# Editing a minibinder against a bacterial dual specificity phosphatase

The target is a bacterial dual specificity protein phosphatase family protein.

Target sequence: MMKPQIYRIKDIGPGLLSVMAKPVAGEWLDEDFRFYKDSGISLIVSLLEDMEAFELGLQGEKEIAERHGIAFLSFPVADRGLPESFFGFKAFVSSLHHQIKGGAHAAVHCRAGIGRSGLTAAAVLLHEGFTPEDAFALISEVRRCPVPDTDEQRRWLIENRRDLFEREKISKF

Starting binder: QEEEEDDEEEIFEFNIKDDDGNDVSILVVILIFGDRVVIAIVVNVFKENGVSTKFTPFEFDLRRRR

The two are predicted to dock like this:
């Protein structure tokens, strides 16, 4: 039985941000989730769309995770795509960063843990002061492959960095 | 400590009990970004035999309501 690969990206306060490939569906799925729990994962984020998860045999993933005491959040993003709602994504990432900073070990997955997961993990790292370029470089180094999957995903985070973080602080007067 | 850019984000965390006595963690994220407001709620319910989690975003475009 092969052990699942959990790619530890960065400690954030007492918590940890990781990425991984999707769980392998089949007879060992429950044992893989026990391994996730024993490895310290407290939160799984799936970026799979519902039909994609069904086709991959993962329509029950939330229930399996929760049965093992692992919180489960879904934020569907089309394969090789971008979040449909920019501000929905921003709010989700802010909530994710806050949970990690509070001590969660969050593992983010899509299909391969490279494209959509790389984009999402990089967005979390922006809250830690990374540039998009440095965030993708760190994730690529840990994952040992280019991250994210597509130039569109990479450019999207770079081009929206200002809208994500560039706000005038007016309240000081 | 890293310097944060402030885009008018507020985060509120509440720890309560539900009617069954389970511990409940509620995280509320409020983003104000120009004429847009996003309120996102994450609820974690810690049960004897697991956890239940839900993320619910609400988006408002104030420009479209003028």
């Amino acid at each position: 039985m092969m052990k699942p690969q959990i790619y530890r990206i960065k400690d954030i306060g007492p918590g940890l941000l990781s990425v991984m490939a999707k769980p392998v569906a089949g007879e060992w799925l429950d044992e893989d989730f026990r391994f996730y729990k024993d490895s310290g994962i407290s939160l799984i984020v799936s970026l799979l769309e519902d039909m994609e998860a069904f086709e991959l045999g993962l329509q029950g993933e939330k229930e399996i995770a929760e049965r093992h005491g692992i919180a489960f959040l879904s934020f569907p993003v089309a394969d090789r795509g971008l979040p449909e709602s920019f501000f929905g994504f921003k709010a989700f990432v802010s909530s994710l960063h806050h949970q990690i900073k509070g001590g969660a070990h969050a593992a983010v997955h899509c299909r391969a843990g490279i494209g959509r997961s790389g984009l999402t993990a990089a967005a979390v790292l922006l809250h830690e002061g990374f540039t998009p370029e440095d965030a993708f470089a760190l994730i690529s180094e840990v994952r040992r492959c280019p991250v994210p999957d597509t130039d569109e995903q990479r450019r999207w985070l770079i081009e929206n960095r200002r809208d994500l973080f560039e706000r005038e602080k007016i309240s000081k007067f | 400590q890293e310097e944060e850019e402030d885009d008018e984000e507020e985060i509120f965390e509440f720890n309560i009990k539900d009617d069954d006595g389970n511990d409940v963690s509620i995280l509320v994220v409020i983003l104000i970004f120009g004429d847009r407001v996003v309120i996102a709620i994450v609820v974690n319910v810690f049960k004897e035999n697991g956890v239940s989690t839900k993320f619910t975003p609400f988006e408002f475009d104030l420009r479209r309501r003028r």

All structures and changes in binding here are computed predictions, not measurements.

## Step 1

The starting binder receives Val29→Tyr + Glu59→Arg. Val29, on strand 2, rests against target Ser95, while Glu59, on strand 4, hydrogen-bonds to target Ser85 and the backbone of Gly88. The pair ranks far lower than the start, which remains the incumbent. The variant cannot be placed reliably on the target. Crowding by the tyrosine or loss of the glutamate's hydrogen bonds could be responsible.

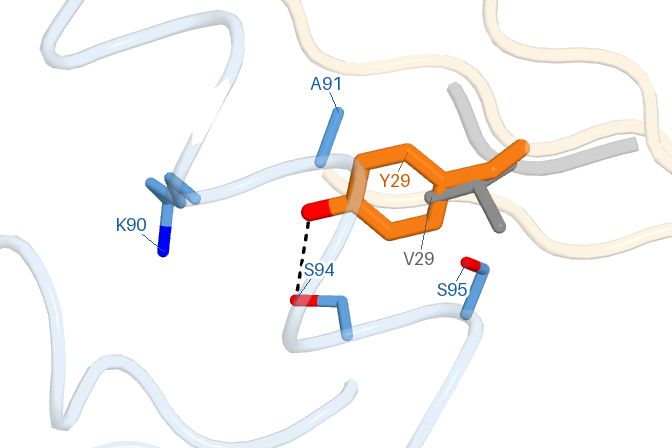
Binder Val29→Tyr, with the old side chain gray, the new one orange, and target Lys90, Ala91, Ser94 and Ser95 blue. These views use one predicted model apiece and draw its polar contacts as dashes; the text counts only contacts that most of the models share.

## Step 2

Leu31→Phe + Glu59→Arg repeats the charge reversal and changes a strand 2 leucine that lies against target Lys90 and Ala91. It scores far below the incumbent, again without a trustworthy complex. The shared arginine is a natural suspect, but each variant also introduces an aromatic ring that could be harmful by itself.

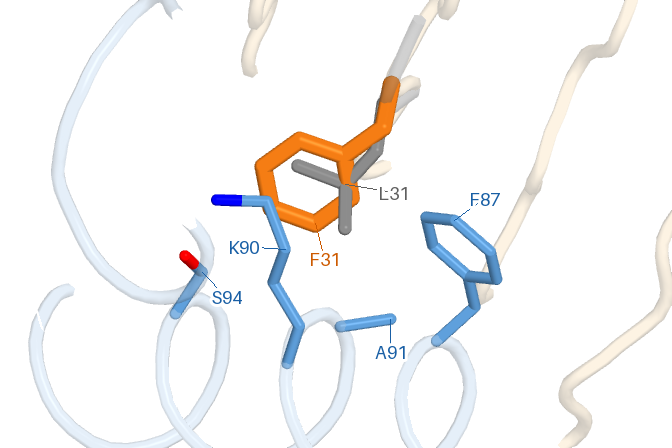
Binder Leu31→Phe beside target Phe87, Lys90, Ala91 and Ser94.

## Step 3

Asp7→Ile replaces a strand 1 acid that touches target Arg167. The edit is predicted to be beneficial and is carried forward. Ile7 sits among target Phe86, Phe87, Lys90 and Asp163, and binder Thr53 gains a contact with target Ala71. Two aromatic rings and a lysine's aliphatic stem probably suit a hydrocarbon better than a carboxylate, which is costly to strip of water.

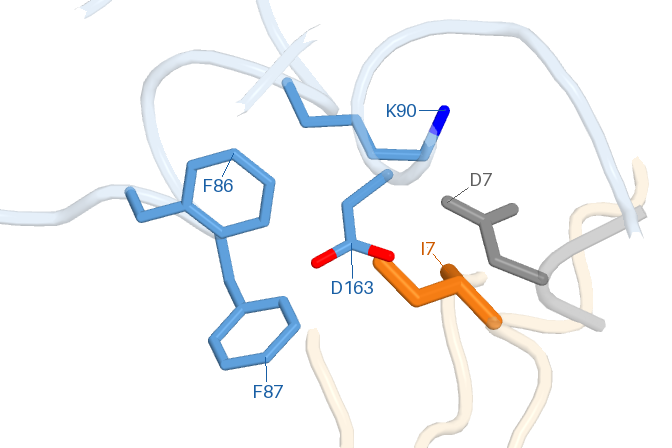
Binder Asp7→Ile with target Phe86, Phe87, Lys90 and Asp163, the old binder superposed on the new pose.

## Step 4

Next comes Asp6→Glu + Val42→Ile. Loop residue Asp6 contacts target Lys169, and Val42, on strand 3, just grazes target Leu73, Ser95 and Gln99. The result is predicted to be neutral, so the incumbent stays. Glu6 only brushes target Arg167 and Lys169, Ile42 meets target Ser95, and binder Val51 picks up target Glu66. Both edits preserve the side chain's character, which may be why little changes.

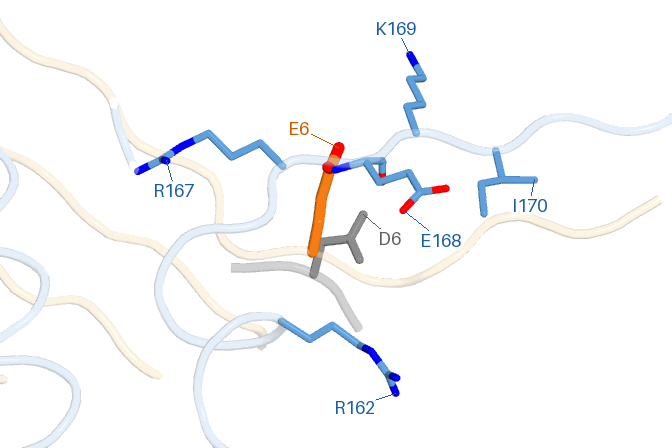
Binder Asp6→Glu near target Arg162, Arg167, Glu168, Lys169 and Ile170.

## Step 5

This step combines Glu5→Lys + Glu9→Asp + Glu59→Leu. Glu5, in the loop, has no stable partner. Glu9, on strand 1, forms a salt bridge with target Lys90 and a hydrogen bond with Ser94, and binder Glu59 bonds to target Ser85. The variant ranks lower.

Asp9 keeps the salt bridge, but both bonds to the serines disappear, and Lys5 brings positive charge close to target Arg162. Any of these could outweigh the contact that binder Val51 gains with target Glu66.

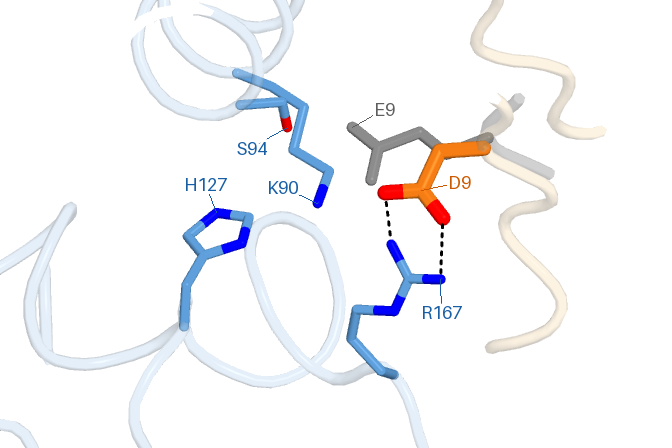
Binder Glu9→Asp among target Lys90, Ser94, His127 and Arg167.

## Step 6

Val29→Phe alters the valine lying against target Ala91 and Ser95. It is computed to be unfavorable. The ring reaches target Ser94, Ser95 and His98, and binder Phe55 gains target Ala91. However, binder Glu13 loses its hydrogen bond to target His98, while binder Leu27 and Ile7 lose target Ser95 and Lys90, respectively. The ring seems to displace its neighbors, which would also fit the tyrosine in step 1.

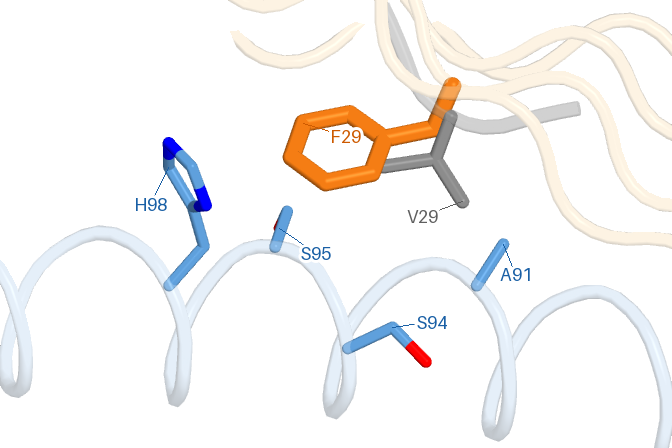
Binder Val29→Phe facing target Ala91, Ser94, Ser95 and His98.

## Step 7

Asp6→Trp + Glu8→Asp changes the loop residue touching target Lys169 and a strand 1 residue that skims target Arg167. The variant ranks level with the incumbent and is not kept. Trp6 lies against target Arg162 and Lys169, Asp8 has no lasting contact, and binder Thr53 loses target Phe72. These two positions appear permissive, with no net reward for the larger surface.

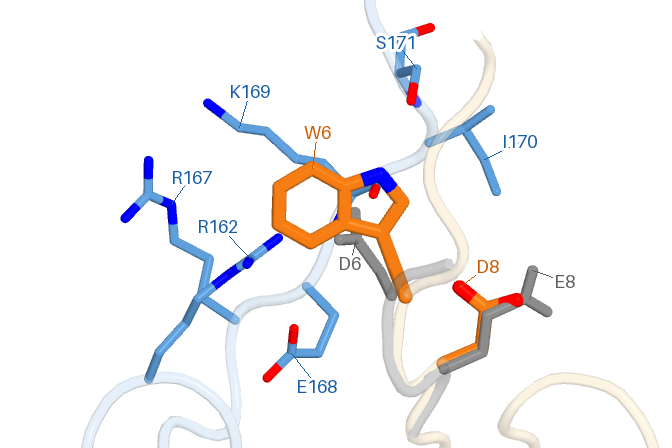
Binder Asp6→Trp + Glu8→Asp with target Arg162 and the stretch from Arg167 to Ser171.

## Step 8

Ile11→Trp + Leu31→Asn + Phe55→Ile spans three strands. Ile11 contacts target His98, Leu31 covers target Phe87, Lys90 and Ala91, and Phe55 meets target Phe75 and Phe92. The combination is predicted to be strongly deleterious. No dependable complex emerges, so the cause is uncertain: added bulk, a polar amide on a nonpolar patch and a lost aromatic ring are all candidates.

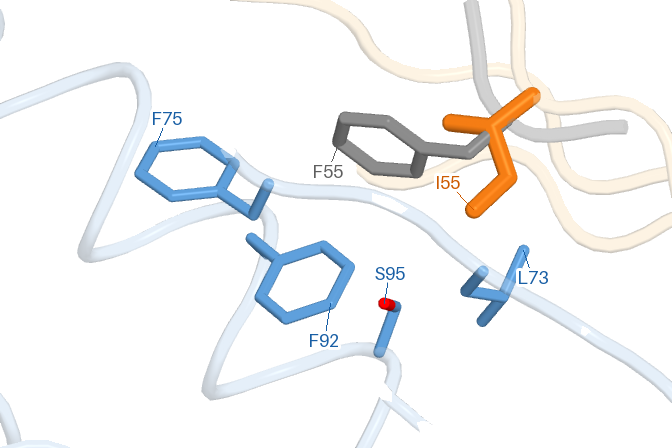
Binder Phe55→Ile with target Leu73, Phe75, Phe92 and Ser95, the variant superposed on the earlier design's pose.

## Step 9

In Glu9→Val + Pro57→Ile, the glutamate is the one bonded to target Lys90 and Ser94, and the proline, on strand 4, has no regular target contact. This variant scores far above the incumbent and replaces it.

Val9 contacts target Glu168 and Ile170, and its backbone hydrogen-bonds to those of target Lys169 and Ser171, as in a β-sheet. Ile57 reaches target Phe75. Elsewhere, binder Ala40 and Val51 gain target Ala91 and Glu66, respectively; binder Thr53 trades target Ala71 and Leu73 for a hydrogen bond to the Phe72 backbone; and binder Phe55 loses target Phe75.

Valine and isoleucine both favor extended strands, whereas proline lacks the amide hydrogen for regular pairing. Pairing with the target's C-terminal segment and a more regular strand 4 could both contribute, and the two edits cannot be separated.

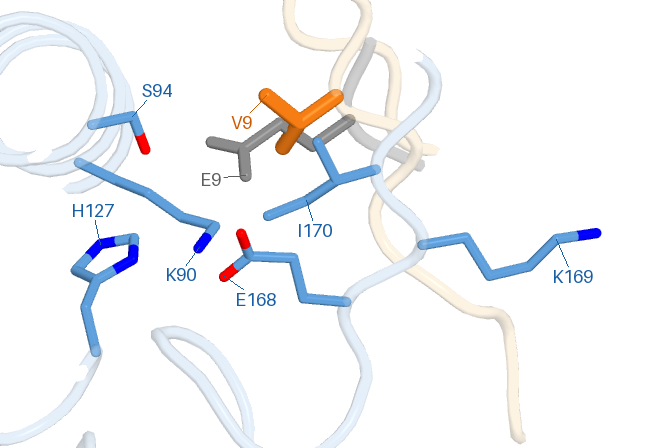
Binder Glu9→Val with target Lys90, Ser94, His127, Glu168, Lys169 and Ile170.

## Step 10

Val9→Asp + Leu31→Phe edits the newly paired valine and the leucine over target Phe87, Lys90 and Ala91. It ranks far lower. Asp9 holds no persistent contact, Phe31 lies on target Lys90, Ala91 and Ser94, and binder Ile7 loses target Phe87 and Lys90. Aspartate is a poor strand former and plausibly undoes the pairing, though the phenylalanine may share the blame.

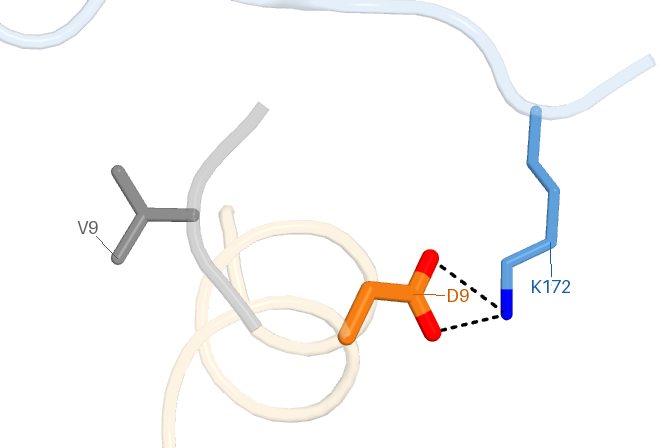
Binder Val9→Asp with target Lys172, the old binder superposed on the new pose.

## Step 11

The edits are Glu13→Asn + Leu27→Tyr + Leu31→Gln. Glu13, on strand 1, hydrogen-bonds to target His98. On strand 2, Leu27 touches target Ser95, His98 and Gln99, and Leu31 covers the patch around target Ala91. Together they are computed to be highly unfavorable.

Asn13 merely grazes target Phe173, Tyr27 keeps only target His98 and Gln99, and Gln31 hydrogen-bonds to the backbone of target Phe87 and Ala91. Binder Val9 loses target Ile170, while binder Thr53 regains target Leu73. The new polar bonds apparently do not repay the losses.

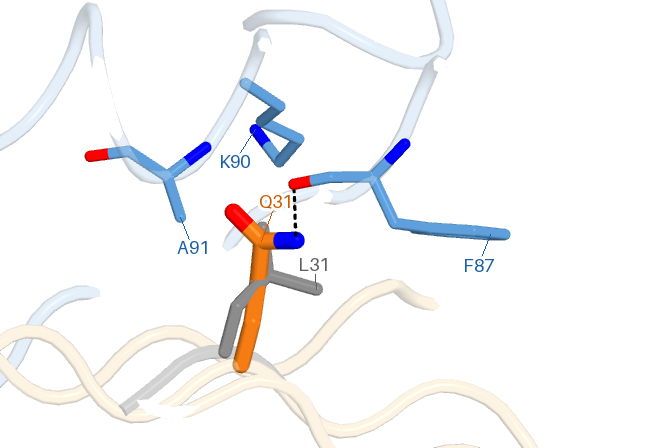
Binder Leu31→Gln against target Phe87, Lys90 and Ala91.

## Step 12

Thr53→Tyr acts alone on strand 4. The threonine's backbone hydrogen-bonds to target Lys62 and Glu66, and the residue also touches target Phe72 and bonds to its backbone. The tyrosine variant scores far below the incumbent, and its placement is too uncertain to read contacts from. The chains approach closely here, so there is probably room for a short hydroxyl side chain but not a phenol ring.

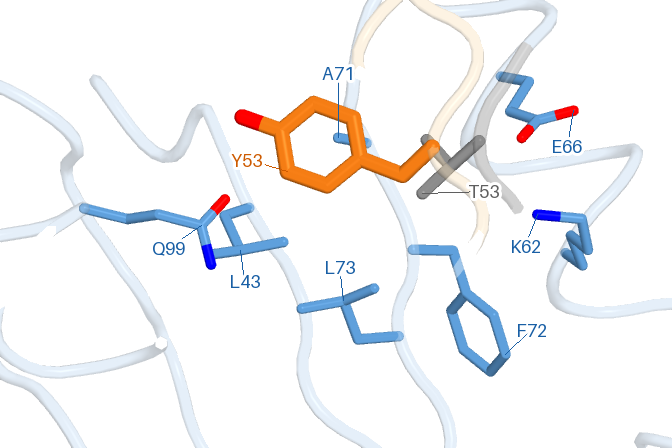
Binder Thr53→Tyr amid target Lys62, Glu66, Ala71, Phe72 and Leu73.

## Step 13

Glu8→Val + Leu27→Ile changes a residue in glancing contact with target Lys169 and the leucine on target Ser95, His98 and Gln99. The pair is predicted to be neutral and is left behind. Val8 finds no stable partner, and Ile27 retains target His98 and Gln99. Binder Asn44 gains a hydrogen bond to target Gln99, while binder Thr53 swaps its bond to target Phe72 for contact with Leu73. These shifts may simply cancel.

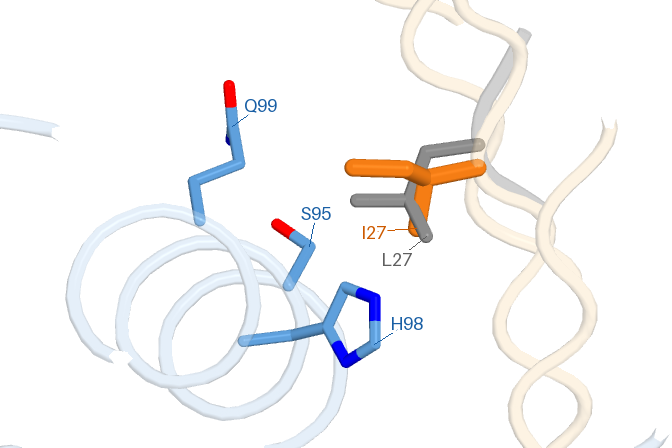
Binder Leu27→Ile beside target Ser95, His98 and Gln99.

## Step 14

Asn44→Arg lengthens a strand 3 residue that scarcely reaches target Ala71 and Gln99. The ranking is essentially unchanged, and the incumbent stands. Arg44 settles against target Ala71, and binder Thr53 gains a hydrogen bond to target Glu66. The contacts do not explain why these additions bring no advantage.

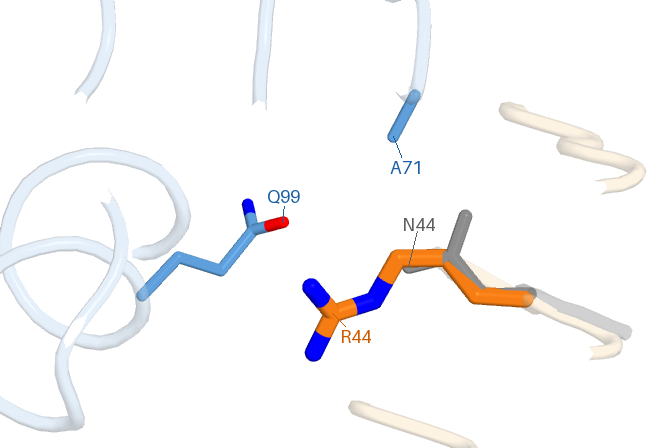
Binder Asn44→Arg near target Ala71 and Gln99.

## Step 15

With Val42→Leu, the residue being replaced rests on target Leu73. The variant scores alongside the incumbent and is not adopted. Leu42 touches target Gln99 instead, and binder Ala40 loses target Ala91. This looks like an exchange of modest contacts at a site that accepts several aliphatic shapes.

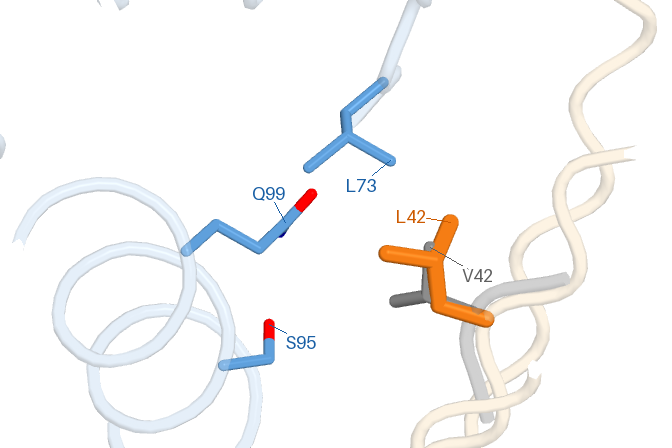
Binder Val42→Leu with target Leu73, Ser95 and Gln99.

## Step 16

Glu10→Phe + Val42→Ile + Lys54→Leu involves a strand 1 glutamate touching target Phe173, the valine on target Leu73, and a strand 4 lysine without a consistent partner. The trio ranks higher and becomes the incumbent.

Phe10 contacts target Ser171 as well as Phe173, Ile42 stays on target Leu73, and Leu54 remains unengaged. Binder Ala40 and Thr53 lose their packing against target Ala91 and Phe72, respectively. Aromatic contact with the target's terminal phenylalanine is an appealing explanation, especially as Ile42 was part of a neutral pair in step 4, but no variant isolates it.

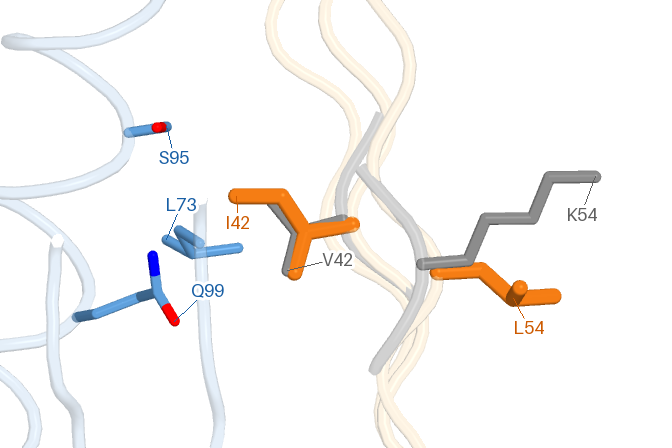
Binder Val42→Ile + Lys54→Leu with target Leu73, Ser95 and Gln99.

## Step 17

Phe12→Lys + Glu59→Val replaces another strand 1 neighbor of target Phe173, along with the hydrogen-bond partner of target Ser85. The pair is predicted to be severely deleterious, and no credible binding arrangement is found. Lysine cannot reproduce ring-to-ring packing and valine's side chain cannot accept a hydrogen bond, so either loss could matter.

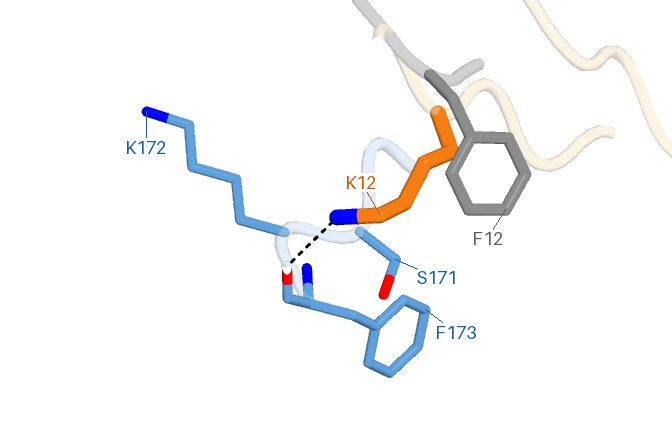
Binder Phe12→Lys next to target Ser171, Lys172 and Phe173.

## Step 18

Leu31→Val shortens the side chain spanning target Phe87, Lys90 and Ala91. It ranks about even with the incumbent, which keeps its leucine. Val31 touches only target Ala91, and binder Ile11 loses target Ile170. Leucine's full reach thus seems dispensable, at least when the replacement is small and nonpolar.

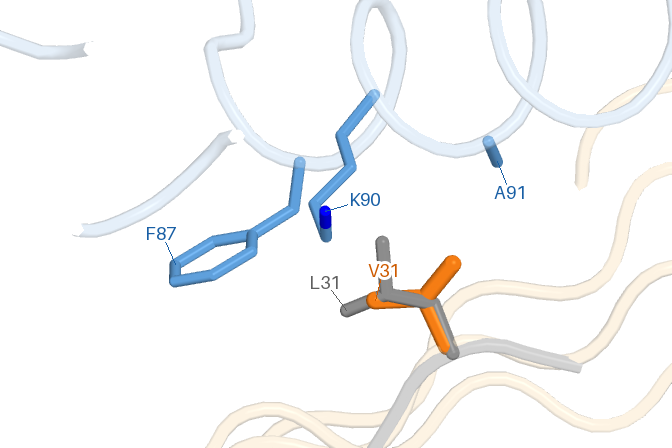
Binder Leu31→Val over target Phe87, Lys90 and Ala91.

## Step 19

Glu8→Tyr returns to the glutamate that lightly brushes target Lys169. The effect is computed to be neutral, and the edit is not retained. Tyr8 lies against that lysine, while binder Ile11 again loses target Ile170. With aspartate and valine also appearing in neutral variants, this side chain probably matters little.

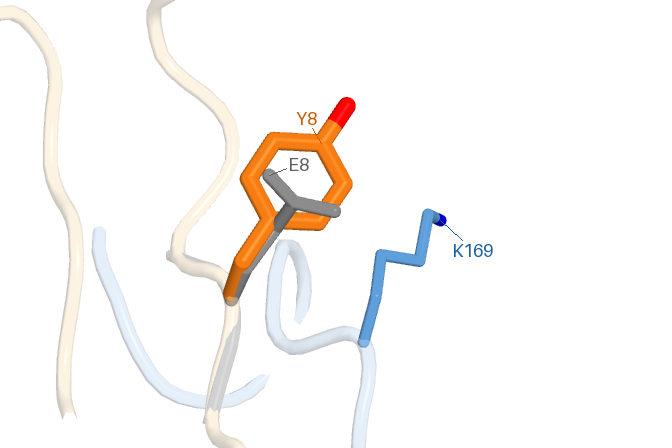
Binder Glu8→Tyr alongside target Lys169.

## The final design and what the target wants

The best design is the incumbent from step 16, carrying Asp7→Ile + Glu9→Val + Glu10→Phe + Val42→Ile + Lys54→Leu + Pro57→Ile. It ranks far higher than the start, and its interface is predicted with confidence.

Final binder: QEEEEDIEVFIFEFNIKDDDGNDVSILVVILIFGDRVVIAIIVNVFKENGVSTLFTIFEFDLRRRR

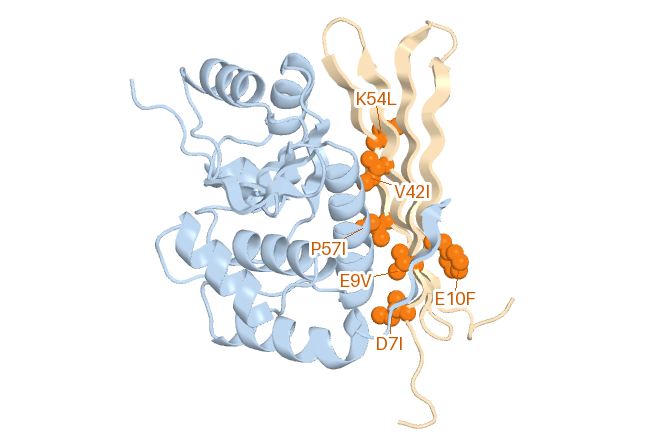
The final complex, with the target pale blue, the binder pale orange, and side chains that differ from the start as orange spheres.

The predictions favor a binder whose first strand pairs with the target's C-terminal segment. The backbones of binder Ile7, Val9 and Ile11 bond to target Arg167, Lys169, Ser171 and Phe173, and nonpolar, β-branched side chains appear to suit these positions. Binder Phe10 and Phe12 add aromatic contact with target Phe173. Of the retained edits, only Asp7→Ile shows its benefit in isolation.

Across the target helix from Phe87 to Gln99, the models prefer modest aliphatic residues at binder positions 27, 29 and 31, flanked by binder Phe33 and Val38 on target Phe87 and binder Glu13 bonded to target His98. On strand 4, they favor a close backbone approach at Val51 and Thr53, hydrophobic Phe55 and Ile57 against target Phe75, and Glu59 bonded to target Ser85.

The clearest things to avoid are large rings at binder positions 29 and 53. Aspartate at 9, aromatic or polar residues at 31, and replacement of Phe12 or Glu59 also look unfavorable, although they appear only alongside other edits. Binder positions 6, 8, 42 and 44 tolerate the substitutions tried, and an extra contact there need not improve predicted binding.